Substitutions in a nanobody against actin related protein 10

The target is actin related protein 10: MPLYEGLGSGGEKTAVVIDLGEAFTKCGFAGETGPRCIIPSVIKKAGLPKPIKVVQYNINTEELYSYLKEFIHILYFRHLLVNPRDRRVVVIESVLCPSHFRETLTRVLFKYFEVPVFYVVVFYRAMYC

The starting nanobody, numbered sequentially rather than by an antibody scheme, is: EVQLVESGGRLVRTGGSLRLSCAASGFTISDYLMGWFRQAPGKEREVVAAILASIDTAWHADFVKGRFTISRDNAKNTVYLQMNSLKPEDTAVYYCAALGGGLYSREAEDFDYWGQGTQVTVSS

Structure prediction before any mutation:
């Protein structure tokens, strides 16, 4: 099944695409010519002068879960402006991501946002753009 | 040969409890999204709960939250549905299902493997 076509068919709204990079995240909708946004893969915490990277590999599960929740929330509610429960999602990530990161991201999408259908696709980074 | 075999369905009284089991063979549940679905007469099949068996992360439909709990035992290659505070509207055939291959879904048409179902009947 092609990455974008099967997720947008059957009377559902267009799928969300999230390309989650270590430095930058691109997000938008399948079938469009480009992303709706490109933002740094960071969150800002009150009381901290520097942004926190959301793509971290040497981090405990609870902190990573919290960071990914906040970042994905920003993607949906500040940039995409869609309900996570209404759309299928394709998430693109680097093949170099440890399973701990992938599993935590999957938990956030599956349990917290209750995304109805999603793929997490592992790409070699040079393949995107 | 892939098989999912549900068991434990029976007649119970309103307010009662029941535990369903789904024994899997031909694949390892820790590689799959495992789900429980139900279908009452004249109604569409609906998702009840799902679990990512490898990381023990469960999701439950709103209509069963607080009453039903999905769980798994990877060593026994088995998924469970603990059903408490049963109501007549829980009467249905309950199906176990499995979905692999990097897709995560709560939609019945996306699931690869299905059990034969086990009947749960809740009497008033």
């Amino acid at each position: 099944m092609p990455l974008y076509e099967g997720l947008g068919s059957g009377g559902e709204k267009t799928a969300v695409v999230i390309d989650l990079g270590e430095a930058f995240t691109k997000c938008g909708f399948a079938g469009e010519t480009g992303p709706r946004c490109i933002i740094p893969s960071v969150i800002k915490k009150a009381g901290l002068p520097k942004p926190i990277k959301v793509v971290q590999y040497n981090i405990n599960t609870e902190e990573l879960y919290s960071y990914l929740k906040e970042f994905i929330h920003i993607l949906y509610f500040r940039h995409l402006l869609v309900n996570p429960r209404d759309r299928r999602v394709v998430v693109i990530e680097s093949v170099l991501c440890p399973s701990h990161f992938r599993e935590t991201l999957t938990r956030v999408l599956f349990k917290y946002f209750e995304v109805p259908v999603f793929y997490v696709v592992v790409f070699y980074r040079a393949m995107y753009c | 040969e892939v098989q999912l075999v549900e068991s434990g369905g029976r007649l119970v009284r309103t307010g009662g409890s029941l535990r369903l089991s789904c024994a899997a063979s031909g694949f390892t549940i820790s590689d799959y999204l495992m789900g429980w679905f139900r279908q009452a007469p004249g109604k569409e099949r609906e998702v009840v709960a799902a679990i990512l068996a490898s990381i023990d992360t469960a999701w439950h439909a709103d209509f069963v939250k607080g009453r039903f709990t999905i769980s798994r035992d990877n060593a026994k290659n088995t998924v469970y549905l603990q059903m408490n505070s049963l109501k007549p509207e829980d009467t249905a055939v309950y199906y176990c299902a499995a979905l692999g291959g990097g897709l995560y879904s709560r939609e019945a048409e996306d699931f690869d493997y299905w059990g034969q179902g086990t009947q749960v009947t809740v009497s008033s």

All structures and binding outcomes here are computed predictions, not measurements.

Trial 1 puts threonine in place of Ala50 in CDR2. This form is predicted to perform worse against the target than the starting design, which remains the current lead. Ala50 rests against the target's Phe110, and the variant cannot be placed reliably on the target. A branched, partly polar side chain may fit poorly where a methyl group meets the ring.

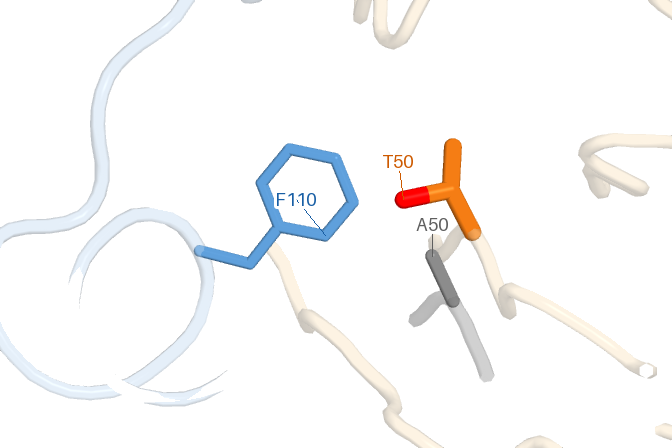
Threonine in place of Ala50 beside target Phe110, with the old side chain gray, the new one orange and the target blue. Each close-up shows one of several predicted models, with close polar atoms joined by dashes; a bond that most other predictions lack is treated as absent in the text.

Trial 2 puts leucine in place of Ile55 in CDR2 and aspartate in place of Glu107 in CDR3. The pair is modelled as binding-neutral and is not kept. Leucine lies against target Glu103 and Arg107, as isoleucine does. The shorter aspartate gives up contact with target Val117 but preserves the salt bridge to target Arg88, which now also pairs with the binder's Asp110.

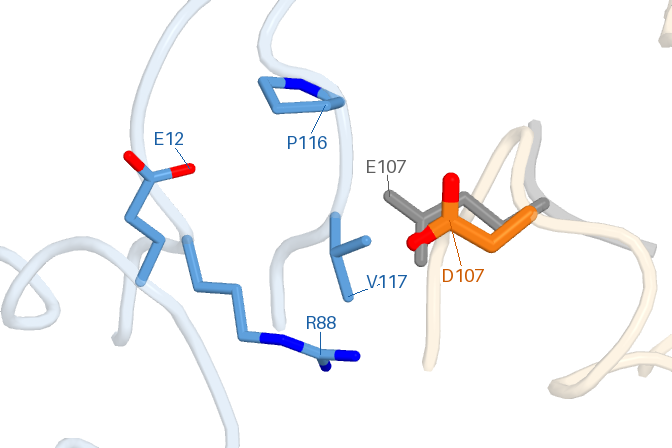
Aspartate in place of Glu107, with target Glu12, Arg88, Pro116 and Val117.

Trial 3 puts tyrosine in place of Asp110 in CDR3. With this substitution, the current lead is expected to be outperformed, so Tyr110 is carried forward. Aspartate only grazes target Arg88 and Val117, whereas tyrosine hydrogen bonds to the first and packs against the second. Its longer reach and nonpolar ring probably explain the gain. Other contacts shift too: binder Leu52 reaches target Thr106, Ser105 takes over from Arg106 in bonding to the target's Pro116 backbone, and framework Lys65 loses its salt bridge to target Glu114.

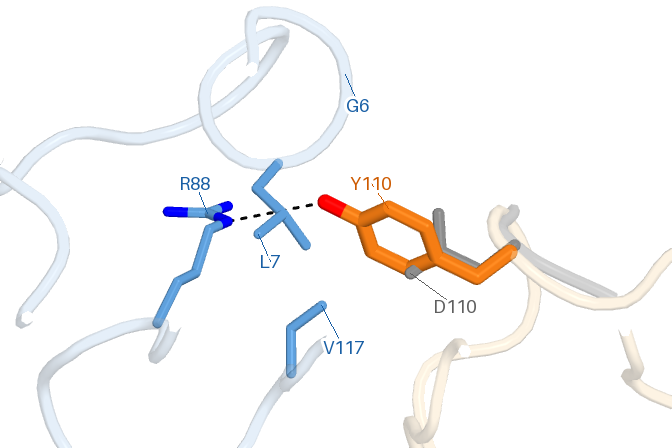
Tyrosine in place of Asp110, with target Gly6, Leu7, Arg88 and Val117.

Trial 4 puts leucine in place of both Gly102 and Arg106 in CDR3. The variant is predicted to bind far less avidly than the current lead and is dropped. Gly102 skims the target strand from Phe118 to Val120, while Arg106 hydrogen bonds to the backbone of target Phe110, Glu114 and Val115. No dependable complex emerges. Leucine's side chain cannot make those bonds, a plausible cause, though added bulk at 102 may also matter.

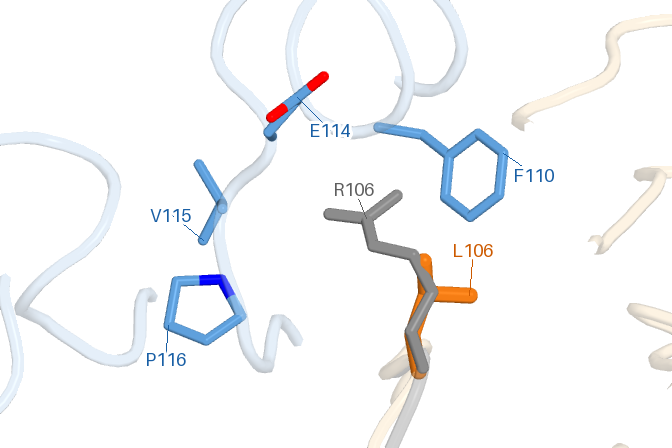
Leucine in place of Arg106, overlaid on the earlier design's pose, with target Phe110, Glu114, Val115 and Pro116.

Trial 5 puts valine in place of Thr57 in CDR2 and aspartate back in place of Tyr110. Predicted binding goes down, and the current lead stands. Valine keeps threonine's contacts with target Arg107 and Lys111 and adds target Phe110. Aspartate gives up tyrosine's hold on target Arg88 and Val117. Since that undoes trial 3, the reversion is the likelier cause.

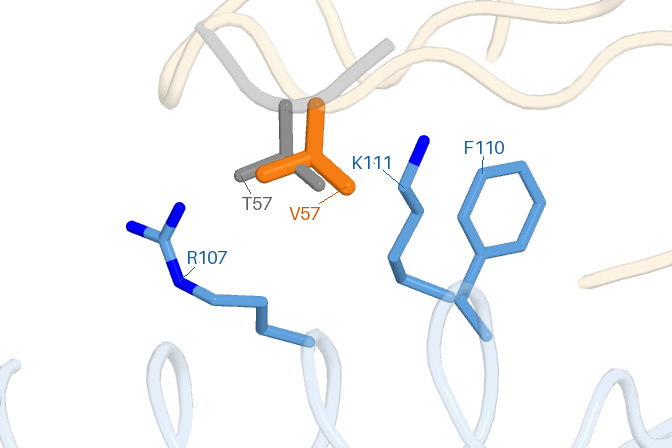
Valine in place of Thr57, with target Arg107, Phe110 and Lys111.

Trial 6 puts glutamine in place of Tyr110. This makes for a worse binder in the prediction, so tyrosine stays. Glutamine only brushes target Arg88, without the hydrogen bond or the packing against target Val117. A polar group alone seems insufficient here.

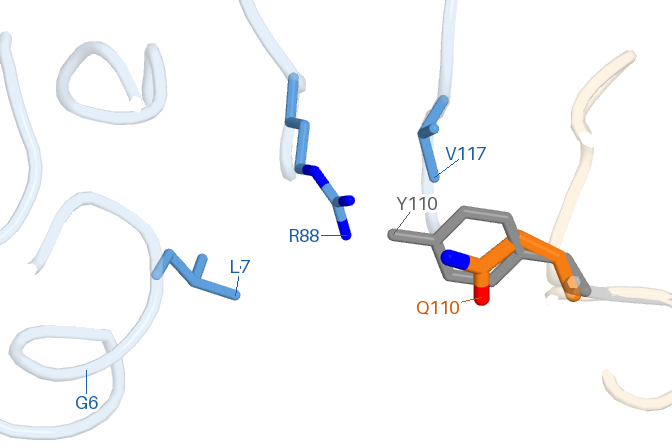
Glutamine in place of Tyr110, with target Gly6, Leu7, Arg88 and Val117.

Trial 7 puts aspartate in place of Gly102, valine in place of Ser105 and methionine in place of Glu107, all in CDR3. This form is computed to perform far worse than the current lead and is discarded. Ser105 sits against target Val117 and hydrogen bonds to the target's Pro116 backbone, while the other two make only glancing contact. Losing serine's hydroxyl could hurt, but the variant has no trustworthy pose and the three effects cannot be separated.

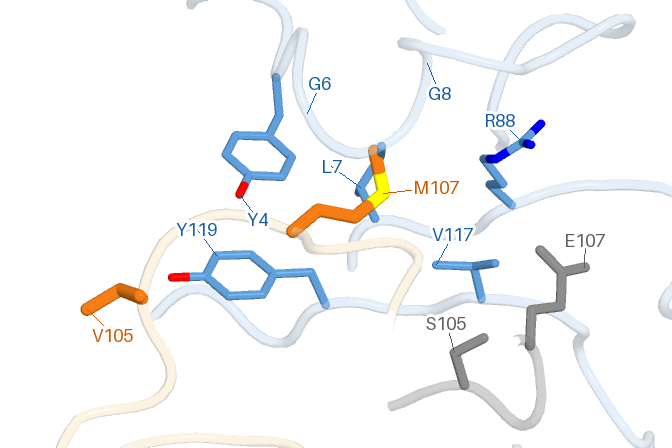
Valine in place of Ser105 and methionine in place of Glu107, overlaid on the earlier pose, with target residues including Arg88, Val117 and Tyr119.

Trial 8 puts arginine in place of Trp59 in CDR2, valine in place of Gly102 and tryptophan in place of Glu107. Together they greatly hinder predicted binding, and none is kept. Trp59 lies against target Phe110 and Glu114 and hydrogen bonds to the latter. The variant's placement is uncertain. Arginine may be a poor substitute for that broad ring, or the larger CDR3 residues may disturb their loop.

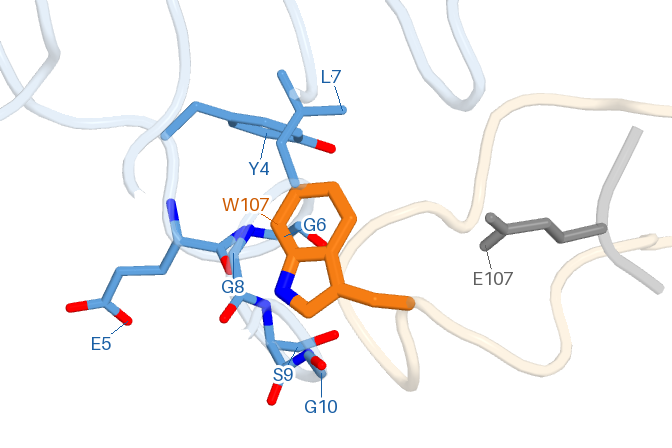
Tryptophan in place of Glu107, overlaid on the earlier pose, with target Tyr4 through Gly10.

Trial 9 puts asparagine in place of Ile55 and tryptophan in place of Gly101 in CDR3. With these substitutions, the current lead is expected to be matched, so it stays. Ile55's packing against target Glu103 disappears, as do Gly101's faint touch on target Tyr119 and binder Thr57's contact with target Lys111. Neither new residue engages the target steadily, which suggests both positions are peripheral.

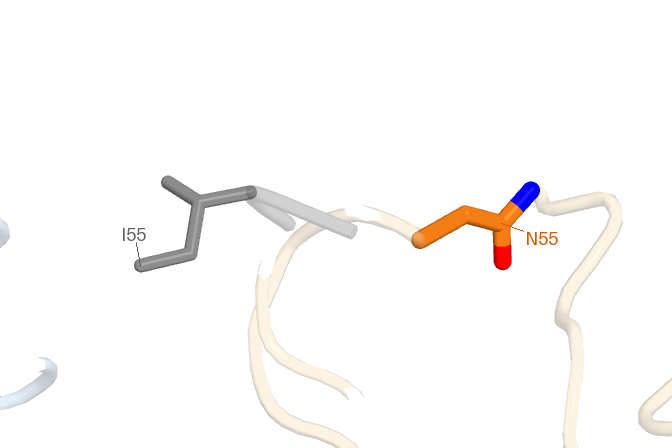
Asparagine in place of Ile55, with the old binder laid onto the new pose and no target residue near enough to draw.

Trial 10 puts tyrosine in place of Trp59 and valine in place of both Arg106 and Glu107. The variant is predicted to bind much less avidly than the current lead and is set aside. It yields no reliable pose. Tyrosine could retain some of tryptophan's aromatic packing on target Phe110, but valine cannot reproduce Arg106's hydrogen bonds to the target backbone. That loss is a reasonable suspect, though it is not isolated.

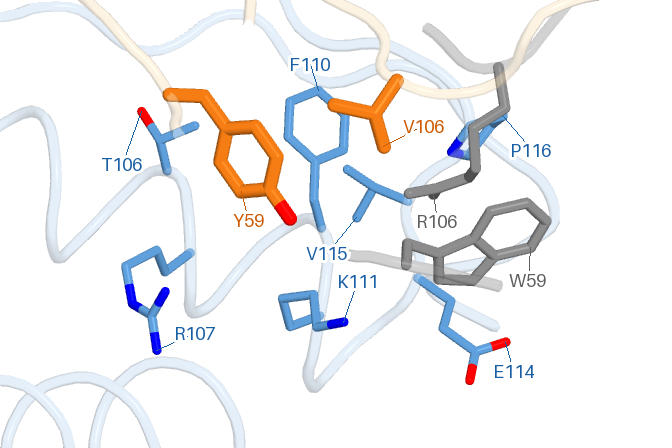
Valine in place of Arg106 and tyrosine in place of Trp59, with target residues including Phe110, Glu114 and Val115.

Trial 11 puts glycine in place of Ser54 in CDR2 and arginine in place of Glu107. Computed binding goes up, and both join the current lead. Position 54 scarcely meets target Glu103 either way. At binder position 107, glutamate only skims target Pro116 and Val117, while arginine packs against both and forms a salt bridge with target Glu12. Its long, positively charged side chain probably drives the gain, although glycine may contribute. Binder Tyr110 loses its hydrogen bond to target Arg88, so that bond appears dispensable.

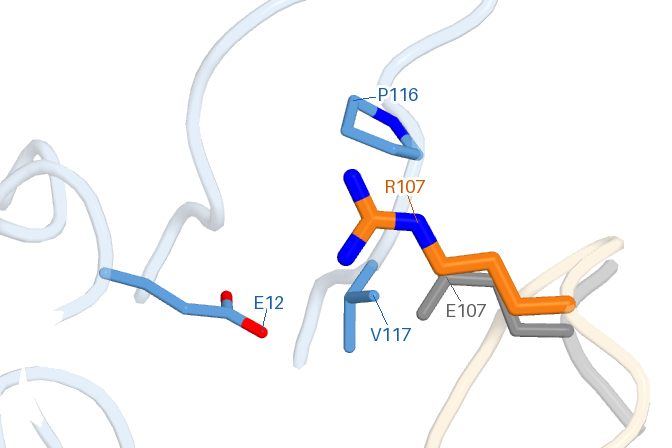
Arginine in place of Glu107, with target Glu12, Pro116 and Val117.

Trial 12 puts proline in place of both Ala53 and Thr57 in CDR2, and methionine in place of Leu103 in CDR3. This makes for a better predicted binder, and all three are carried forward. Methionine covers target Val117 and Tyr119, as leucine does. Pro53 brushes target Glu103 where alanine has no steady contact, and Pro57 trades threonine's packing on target Arg107 for a light touch on Lys111. Nearby, binder Asp56 gains a salt bridge to target Arg107, while binder Ile55 leaves target Glu103. The prolines may shape CDR2 to favor that bridge, but no single substitution can be credited.

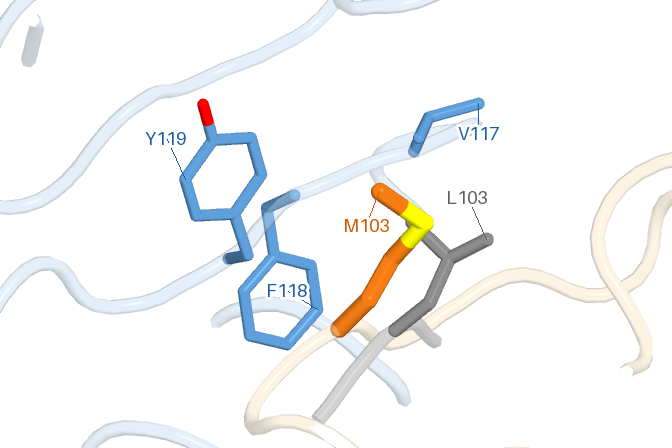
Methionine in place of Leu103, with target Val117, Phe118 and Tyr119.

Trial 13 puts phenylalanine in place of Gly102, glutamate in place of Arg106 and threonine in place of Tyr110. This form is modelled as performing far worse than the current lead and is dropped. In the current lead, Gly102 shares a backbone hydrogen bond with target Val120, and Tyr110 rests on target Val117. The variant has no convincing placement. Glutamate cannot donate arginine's hydrogen bonds to the target backbone, and phenylalanine may crowd the strand.

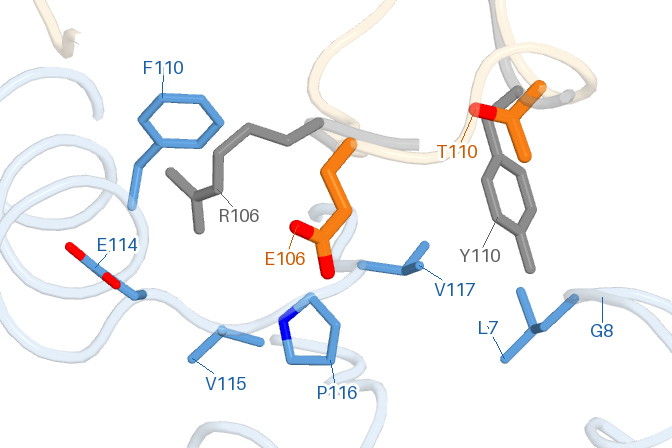
Glutamate in place of Arg106 and threonine in place of Tyr110, overlaid on the earlier pose, with target residues including Phe110, Glu114 and Val117.

Trial 14 puts alanine in place of Met103, tryptophan in place of Tyr104 and lysine in place of Tyr110. The combination is predicted to be binding-neutral and is not adopted. Alanine keeps contact with target Tyr119 but loses Val117. Tryptophan preserves tyrosine's packing on target Thr106 and Phe118 and its backbone bond to Phe118. Lysine still reaches target Val117 and adds a salt bridge to target Glu5, while binder Leu52 exchanges target Thr106 for Lys111. Gains and losses may cancel.

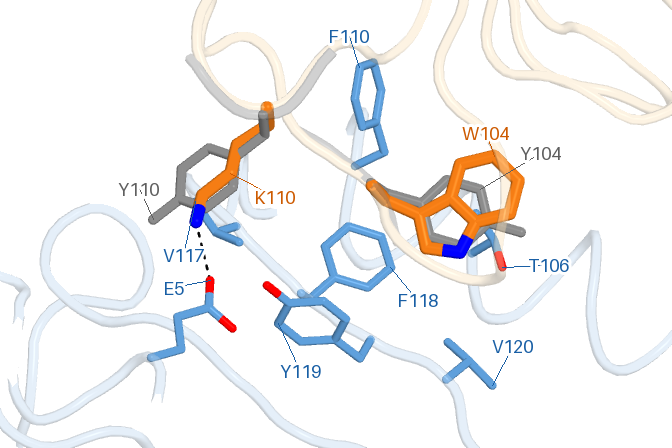
Tryptophan in place of Tyr104 and lysine in place of Tyr110, with target residues including Glu5, Thr106, Val117 and Phe118.

Trial 15 puts leucine in place of Arg106 and isoleucine in place of the binder's Arg107. The current lead is expected to remain by far the better binder, so neither is kept. No credible complex is found. These nonpolar side chains can supply neither Arg106's bonds to the target backbone nor Arg107's salt bridge with target Glu12, which probably explains the drop.

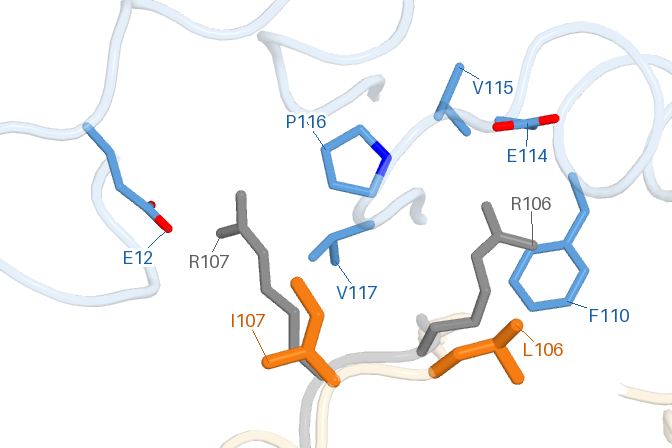
Leucine in place of Arg106 and isoleucine in place of binder Arg107, overlaid on the earlier pose, with target residues including Glu12, Phe110 and Glu114.

The best design overall comes from trial 12 and is predicted to bind far better than the start. It carries Pro53, Gly54, Pro57, Met103, Arg107 and Tyr110: EVQLVESGGRLVRTGGSLRLSCAASGFTISDYLMGWFRQAPGKEREVVAAILPGIDPAWHADFVKGRFTISRDNAKNTVYLQMNSLKPEDTAVYYCAALGGGMYSRRAEYFDYWGQGTQVTVSS

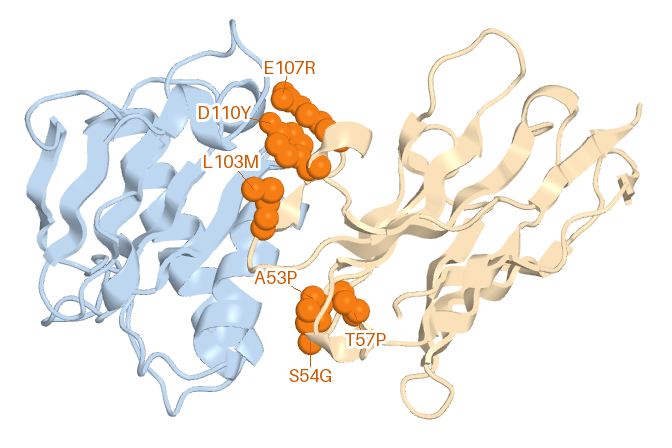
The whole final complex, with the target pale blue, the binder pale orange and side chains that differ from the start as orange spheres.

The predictions favor a binder that surrounds the target's helical Phe110 with Leu33, a small Ala50, Leu52 and an aromatic Trp59, while an acidic Asp56 pairs with target Arg107 and Lys111. CDR3 follows the target from Pro116 to Val120, hydrogen bonding to its backbone through Gly102, an aromatic residue at 104 and Ser105, with nonpolar packing from 103. Arginine is favored at binder position 106 for its bonds to the target backbone, and at 107 for reaching target Glu12. Binder position 110 does best with a side chain that packs against target Val117, namely tyrosine or possibly lysine.

The predictions disfavor threonine at binder position 50 and aspartate or glutamine at 110. Every variant that replaces Trp59, Gly102, Ser105 or Arg106, or puts a hydrophobic residue at 107, fares far worse. Those substitutions always come in combinations, so the cost of each alone remains uncertain.